Side-chain replacements in a minibinder against a Vibrio DUF3283 protein

The binder covers a largely helical surface of its target, a DUF3283 family protein from Vibrio, where aromatic rings lie among polar and charged side chains. All structures here are predicted, and each effect reflects a computed assessment of the interface rather than a measurement.

Target sequence: MSLNLAADGNEQLAFITECQKKASFWLWQWRKGKIGRVEIDKRLAQLSEPEQQEVKKWLNHYRNSNN

Starting minibinder, 94 residues: MSKSEELKEKIEKLVDEGIEEPSEEKMEELLSLQKQYEKAQKSKKSKKLAKLMKKLVKSQLKEVKKNKEPSFIKMVFMFLKSALAAMFKLIAAQ

Folding the sequences together gives this model.
């Protein structure tokens, strides 16, 4: 269940937080072998352009954190 | 050092520890610290943001209770580190 920060006047924070959550979870699935690059690309393509860019940013961030 | 700042530092340390050695127990402890942090906020805006932080941690604890694999719990702590850091920054700007 997504945290809805928009009700508190923090719409940008809610957007960023949801993208962070997607990115971290997709990366975990990828590292566990549950999904591959094709599925990540498919999921990215289904997002709006702003969402896609933000999720890509957080995917790179979490991948680079030496998980 | 204020109580609010002391709690913030404890939360940040616990999150870092959770990344290094993930456990459900650390998630429970984090929720407890978030409840105390909320109580320590003085303004209505800071208290409301701290409540949302608490709700985020509580939501993630529910997910950890469903999936206790250490790598999943680590991912949850990594997500929380980024998300809580942003919310701490917003509270500091209040």
């Amino acid at each position: 269940m997504s945290l809805n920060l928009a009700a508190d006047g923090n719409e940008q924070l809610a957007f960023i937080t949801e993208c962070q959550k997607k990115a971290s979870f997709w990366l975990w699935q990828w590292r566990k072998g549950k999904i591959g690059r094709v599925e990540i690309d498919k999921r990215l393509a289904q997002l709006s352009e702003p969402e896609q860019q933000e999720v890509k940013k957080w995917l790179n961030h979490y991948r680079n954190s030496n998980n | 050092m204020s109580k609010s700042e002391e709690l913030k530092e404890k939360i940040e340390k616990l999150v870092d520890e959770g990344i290094e050695e993930p456990s459900e127990e650390k998630m429970e402890e984090l929720l407890s610290l978030q409840k105390q942090y909320e109580k320590a906020q003085k303004s209505k805006k800071s208290k409301k943001l701290a409540k949302l932080m608490k709700k985020l941690v509580k939501s993630q604890l529910k997910e950890v209770k469903k999936n206790k694999e250490p790598s999943f719990i680590k991912m949850v702590f990594m997500f929380l580190k980024s998300a809580l850091a942003a919310m701490f920054k917003l509270i500091a700007a209040q």

At the start, binder helix 3 lies against the target's Leu3, Leu5 and Asp8. Helix 4 supplies most of the remaining interface, running along the target from Leu13 to Trp28 and reaching across to Trp58, Tyr62 and Asn67. Each round modifies the best design so far, called the working design, and is compared with it.

Round 1. Ala83→His weakens predicted binding. The alanine, on helix 4, only grazes target Gln20, and with histidine the binder has no reliable placement. The ring may be too large for this spot.

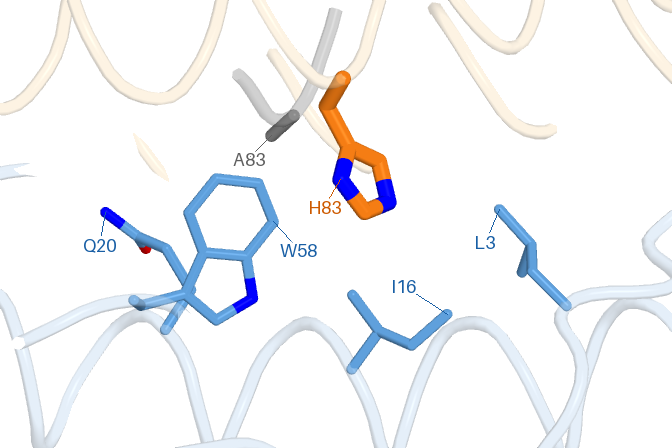
Ala83→His near target Leu3, Ile16, Gln20 and Trp58, with the old side chain gray, the new one orange and target residues blue. In every panel, a dashed line is a polar contact in that particular model; a bond that most other predictions lack is treated as absent in the text.

Round 2. Asn67→Phe scores below the working design. This binder loop residue originally brushes target Trp28. A phenyl ring could in principle pack there, but the modelled complex is too uncertain to explain the result.

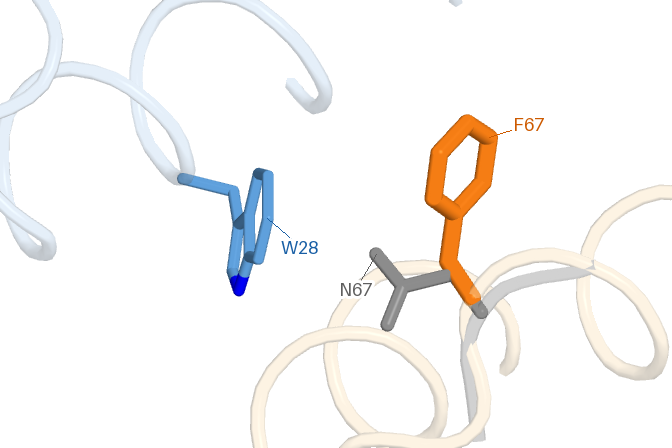
Asn67→Phe beside target Trp28, with the variant laid onto the earlier design's pose.

Round 3. With Ser71→Leu, predicted binding is weaker. The serine, early in helix 4, hydrogen-bonds to target Trp28. Leucine's side chain cannot make that bond, which may be why the variant finds no convincing position.

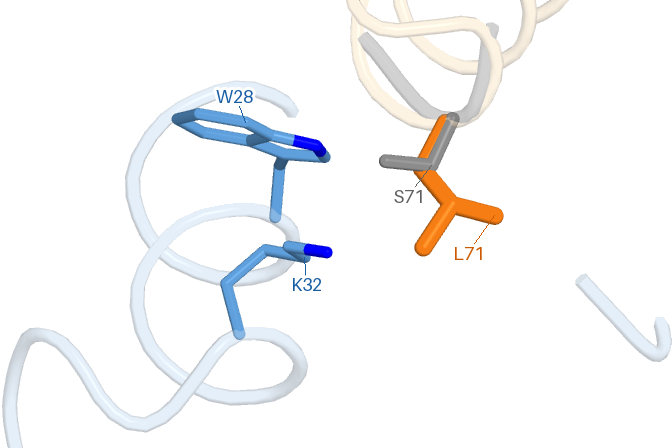
Ser71→Leu near target Trp28 and Lys32, superimposed on the earlier design's pose.

Round 4. Lys55→Arg/Ala83→Val underperforms in silico. Lys55 on helix 3 lightly touches target Leu3, as Ala83 does target Gln20, and the new contacts cannot be assigned with confidence. Crowding at 83 would fit round 1, but either replacement could be responsible.

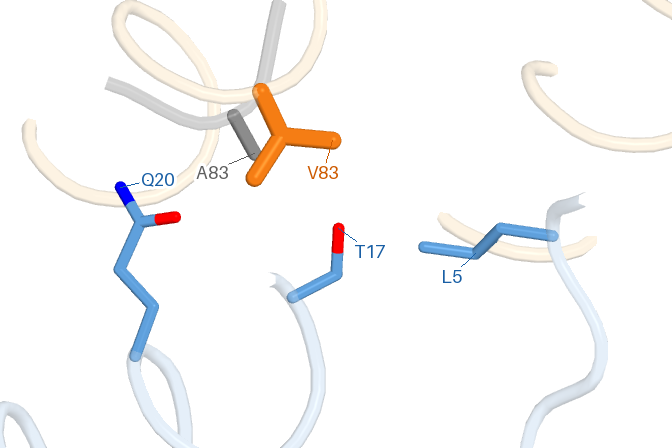
Ala83→Val with target Leu5, Thr17 and Gln20.

Round 5. Glu69→Ala/Met78→Val scores below the working design, which is still the starting sequence. Alanine removes the binder loop's salt bridge to target Lys32, while valine shortens a helix 4 side chain that rested on target Tyr62 and Asn67. No dependable pose emerges, and the two effects cannot be separated.

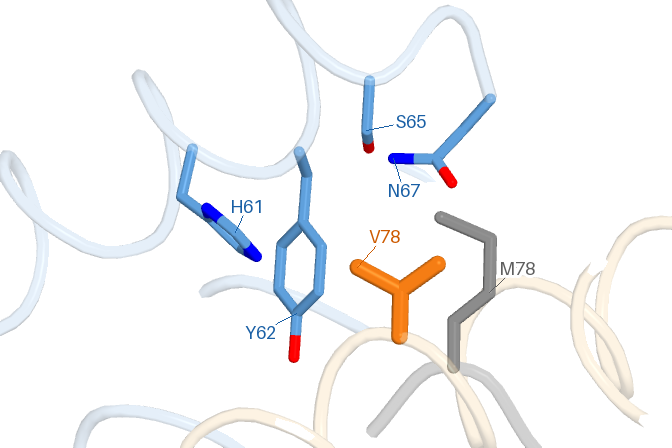
Met78→Val with target His61, Tyr62, Ser65 and Asn67.

Round 6. Glu21→Asn/Ser82→Asp makes predicted binding much stronger. Binder position 21 has no consistent target contact before or after. On helix 4, Ser82 lies against target Trp58 and hydrogen-bonds to Tyr62; aspartate keeps both interactions, packs against Tyr62 as well, and adds a hydrogen bond to target His61. A carboxylate can accept bonds from both neighbors, making Asp82 the likelier cause, although it is not tested alone. Both replacements enter the working design.

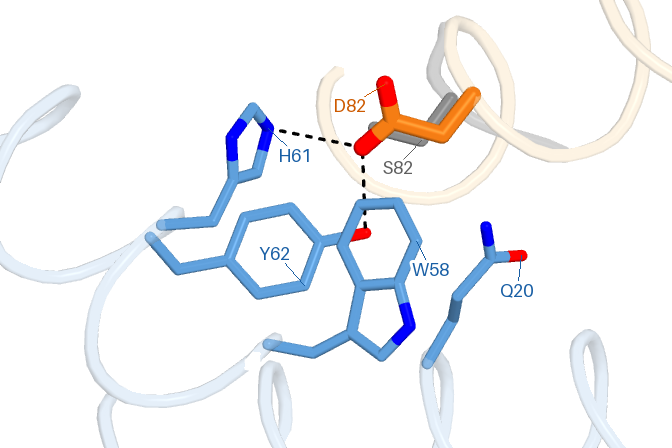
Ser82→Asp among target Gln20, Trp58, His61 and Tyr62.

Round 7. Asp82→Leu/Ala83→Asp scores far below the new working design. Leucine cannot keep the hydrogen bonds to target His61 and Tyr62, and aspartate puts a charge where alanine skimmed target Thr17 and Gln20. The binder loses its defined position, suggesting that a carboxylate one residue along is no substitute.

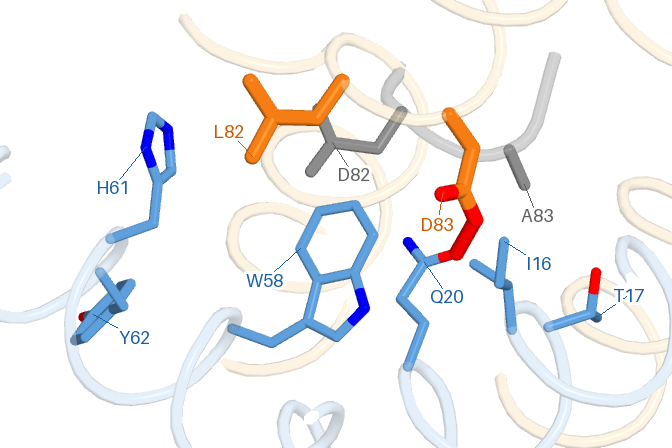
Asp82→Leu/Ala83→Asp with target Ile16, Thr17, Gln20, Trp58, His61 and Tyr62.

Round 8. Met75→His/Leu90→His gives much weaker predicted binding. On helix 4, Met75 contacts target Ser24, Phe25 and Trp28; histidine adds a hydrogen bond to Ser24 but gives up Phe25. His90 packs against target Leu13, which leucine only brushed. Elsewhere, binder Met87 gains target Thr17, while Met78 and Asp82 stop packing against target Tyr62. That loss may contribute, as may placing a polar ring against Leu13.

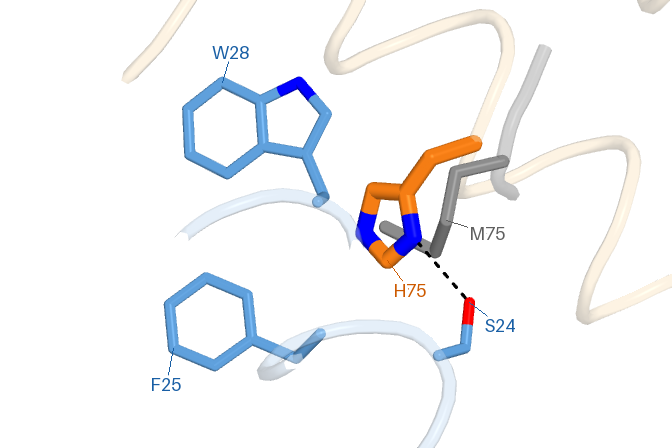
Met75→His beside target Ser24, Phe25 and Trp28.

Round 9. Lys48→Leu leaves predicted binding about the same. This helix 3 position trades a salt bridge with target Asp8 for hydrophobic contact with target Leu5. The exchange appears even, and lysine stays.

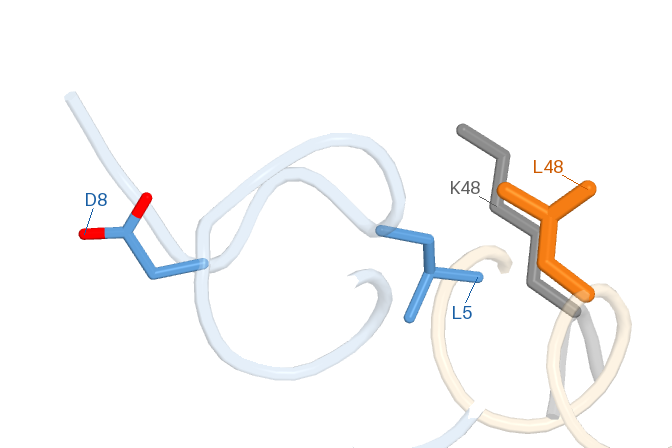
Lys48→Leu with target Leu5 and Asp8.

Round 10. Phe79→Gln outperforms the working design in silico by a wide margin. The phenylalanine, midway along helix 4, lies over target Thr17, Gln20 and Lys21, a rather polar patch. Glutamine hydrogen-bonds to Gln20 and packs against Gln20, Lys21 and Ser24, so its amide seems the better chemical match. On helix 3, binder Leu49 also gains contact with target Gly9, Asn10 and Leu13, suggesting that the binder settles differently without the ring. Gln79 is carried forward.

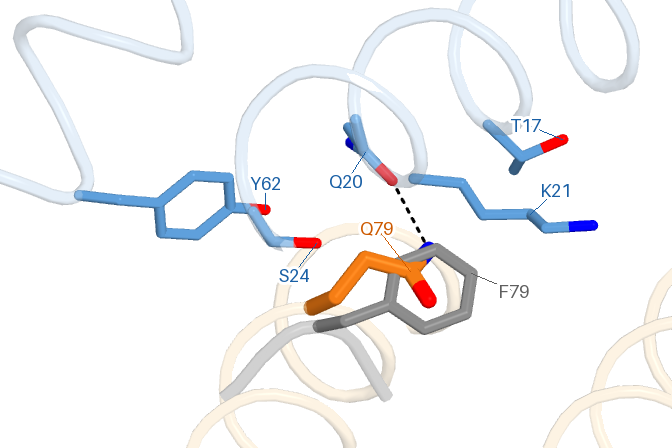
Phe79→Gln among target Thr17, Gln20, Lys21, Ser24 and Tyr62.

Round 11. Met75→Ala/Met78→Ala scores about level with the working design. Position 75 exchanges packing against target Ser24 and Trp28 for a backbone hydrogen bond to Ser24. Position 78 loses target Ser65 and just reaches Tyr62. Neither methionine looks essential here, but without a gain both are retained.

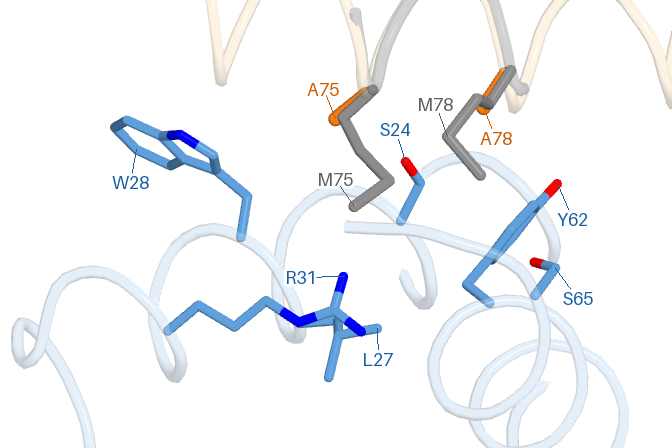
Met75→Ala/Met78→Ala with target Ser24, Leu27, Trp28, Arg31, Tyr62 and Ser65.

Round 12. After Gln79→Ser, predicted binding is weaker. Serine loses the hydrogen bond to target Gln20 and makes only glancing contacts nearby, while binder Leu56 loses target Lys21. Polarity alone seems insufficient: the position probably needs glutamine's reach too.

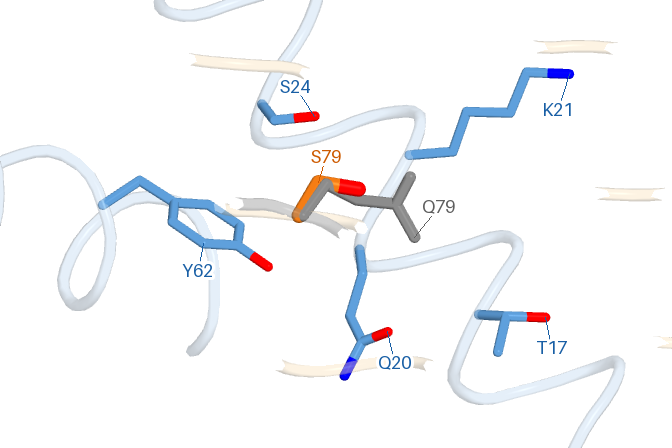
Gln79→Ser among target Thr17, Gln20, Lys21, Ser24 and Tyr62.

Round 13. Asn67→Phe, now on the updated working design, makes little difference to predicted binding. The ring packs against target Phe25 and Trp28, where asparagine hardly reached Trp28, yet the added contact brings no clear benefit and is not kept. Its cost in round 2 shows that a replacement's effect can depend on the surrounding design.

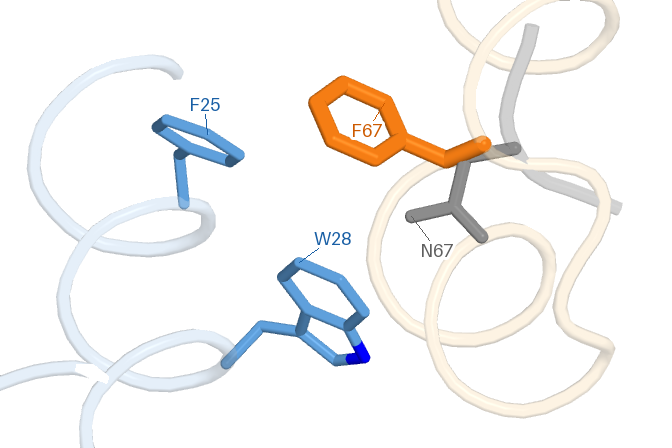
Asn67→Phe beside target Phe25 and Trp28.

Round 14. Glu69→Val performs on a par with the working design in silico. The binder loop gives up its salt bridge to target Lys32 and instead leans on target Trp28. Either the contacts compensate or neither matters much, and glutamate remains.

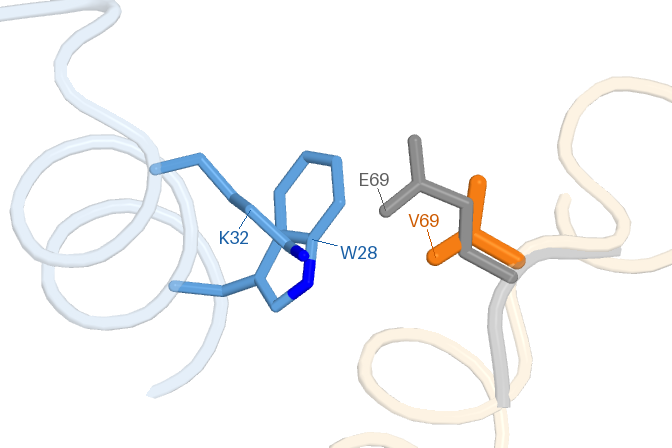
Glu69→Val with target Trp28 and Lys32.

Round 15. Ala83→Tyr sharply weakens predicted binding. Alanine now sits against target Thr17, with a backbone hydrogen bond to target Gln20. So close an approach probably leaves no room for tyrosine, and the variant cannot be placed reliably.

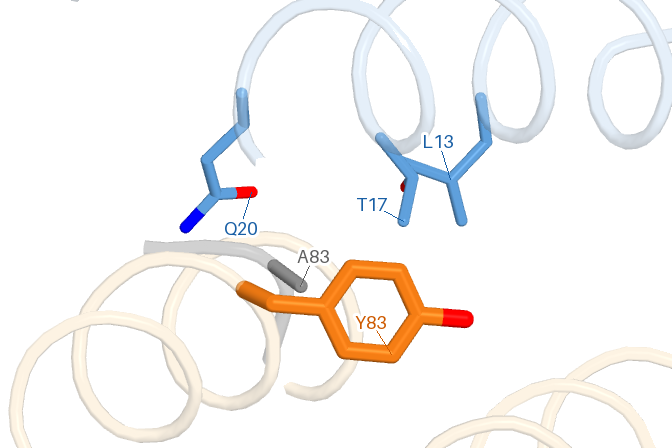
Ala83→Tyr near target Leu13, Thr17 and Gln20.

Round 16. Met75→His alone scores roughly the same as the working design and is not adopted. Histidine keeps contact with target Trp28, makes a backbone hydrogen bond to Ser24 and also bonds to Arg31, while binder Met78 loses target Ser65. This casts suspicion on His90 in round 8, although the arrival of Gln79 since then prevents a clean comparison.

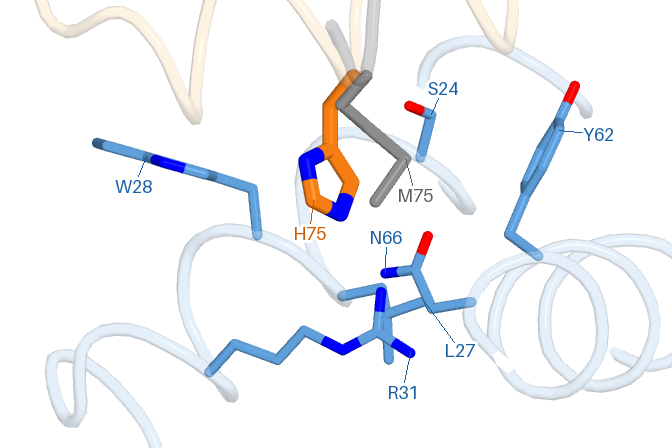
Met75→His with target Ser24, Leu27, Trp28, Arg31, Tyr62 and Asn66.

Round 17. Asp82→Ala/Leu90→Pro falls far below the working design in silico. Alanine cannot reproduce the hydrogen bonds to target His61 and Tyr62. Proline replaces a leucine lying against target Gly9 and Leu13 and may distort the end of helix 4. The predicted complex is ill-defined, and either change could account for it.

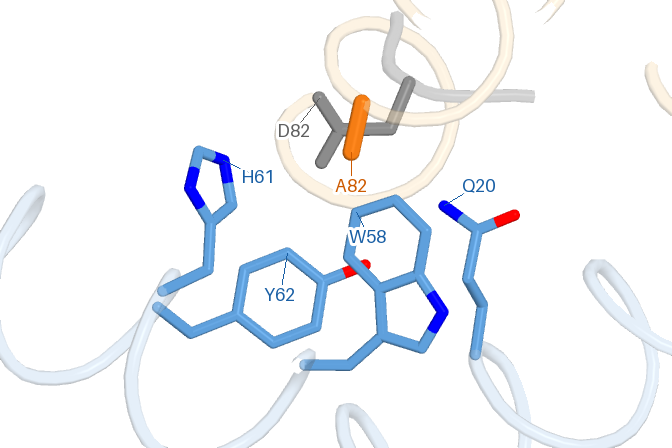
Asp82→Ala among target Gln20, Trp58, His61 and Tyr62.

The best design overall carries Glu21→Asn/Phe79→Gln/Ser82→Asp. It scores far above the start and has a confidently predicted interface.

Final sequence: MSKSEELKEKIEKLVDEGIENPSEEKMEELLSLQKQYEKAQKSKKSKKLAKLMKKLVKSQLKEVKKNKEPSFIKMVFMQLKDALAAMFKLIAAQ

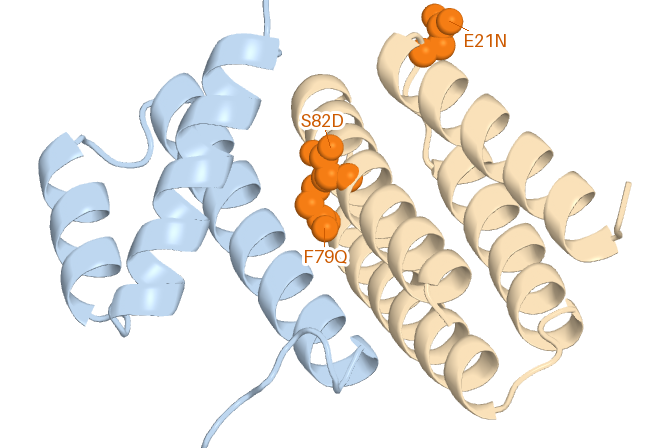
The final complex, with the target pale blue, the binder pale orange and the side chains that differ from the start as orange spheres.

Against this target, the predictions favor well-matched polar groups in the middle of binder helix 4: a glutamine at 79 long enough to bond with target Gln20, and an aspartate at 82 reaching target His61 and Tyr62. Beside them, position 83 does best as a small alanine.

Around this center, the favored model places binder Leu49, Leu52, Met87 and Leu90 about target Leu13, and Leu56 against target Thr17 and Lys21. At the other end, binder Phe72 meets target Phe25 and Trp28, and Ser71 hydrogen-bonds to Trp28. Most of this hydrophobic packing is modelled but untested by replacement. Binder positions 48, 67, 69, 75 and 78 tolerate some changes in the improved designs without a predicted gain. The predictions argue against bulk at 83, a phenyl ring or a short serine at 79, and leucine at 71; less directly, the paired replacements caution against giving up the carboxylate at 82 or the leucine at 90.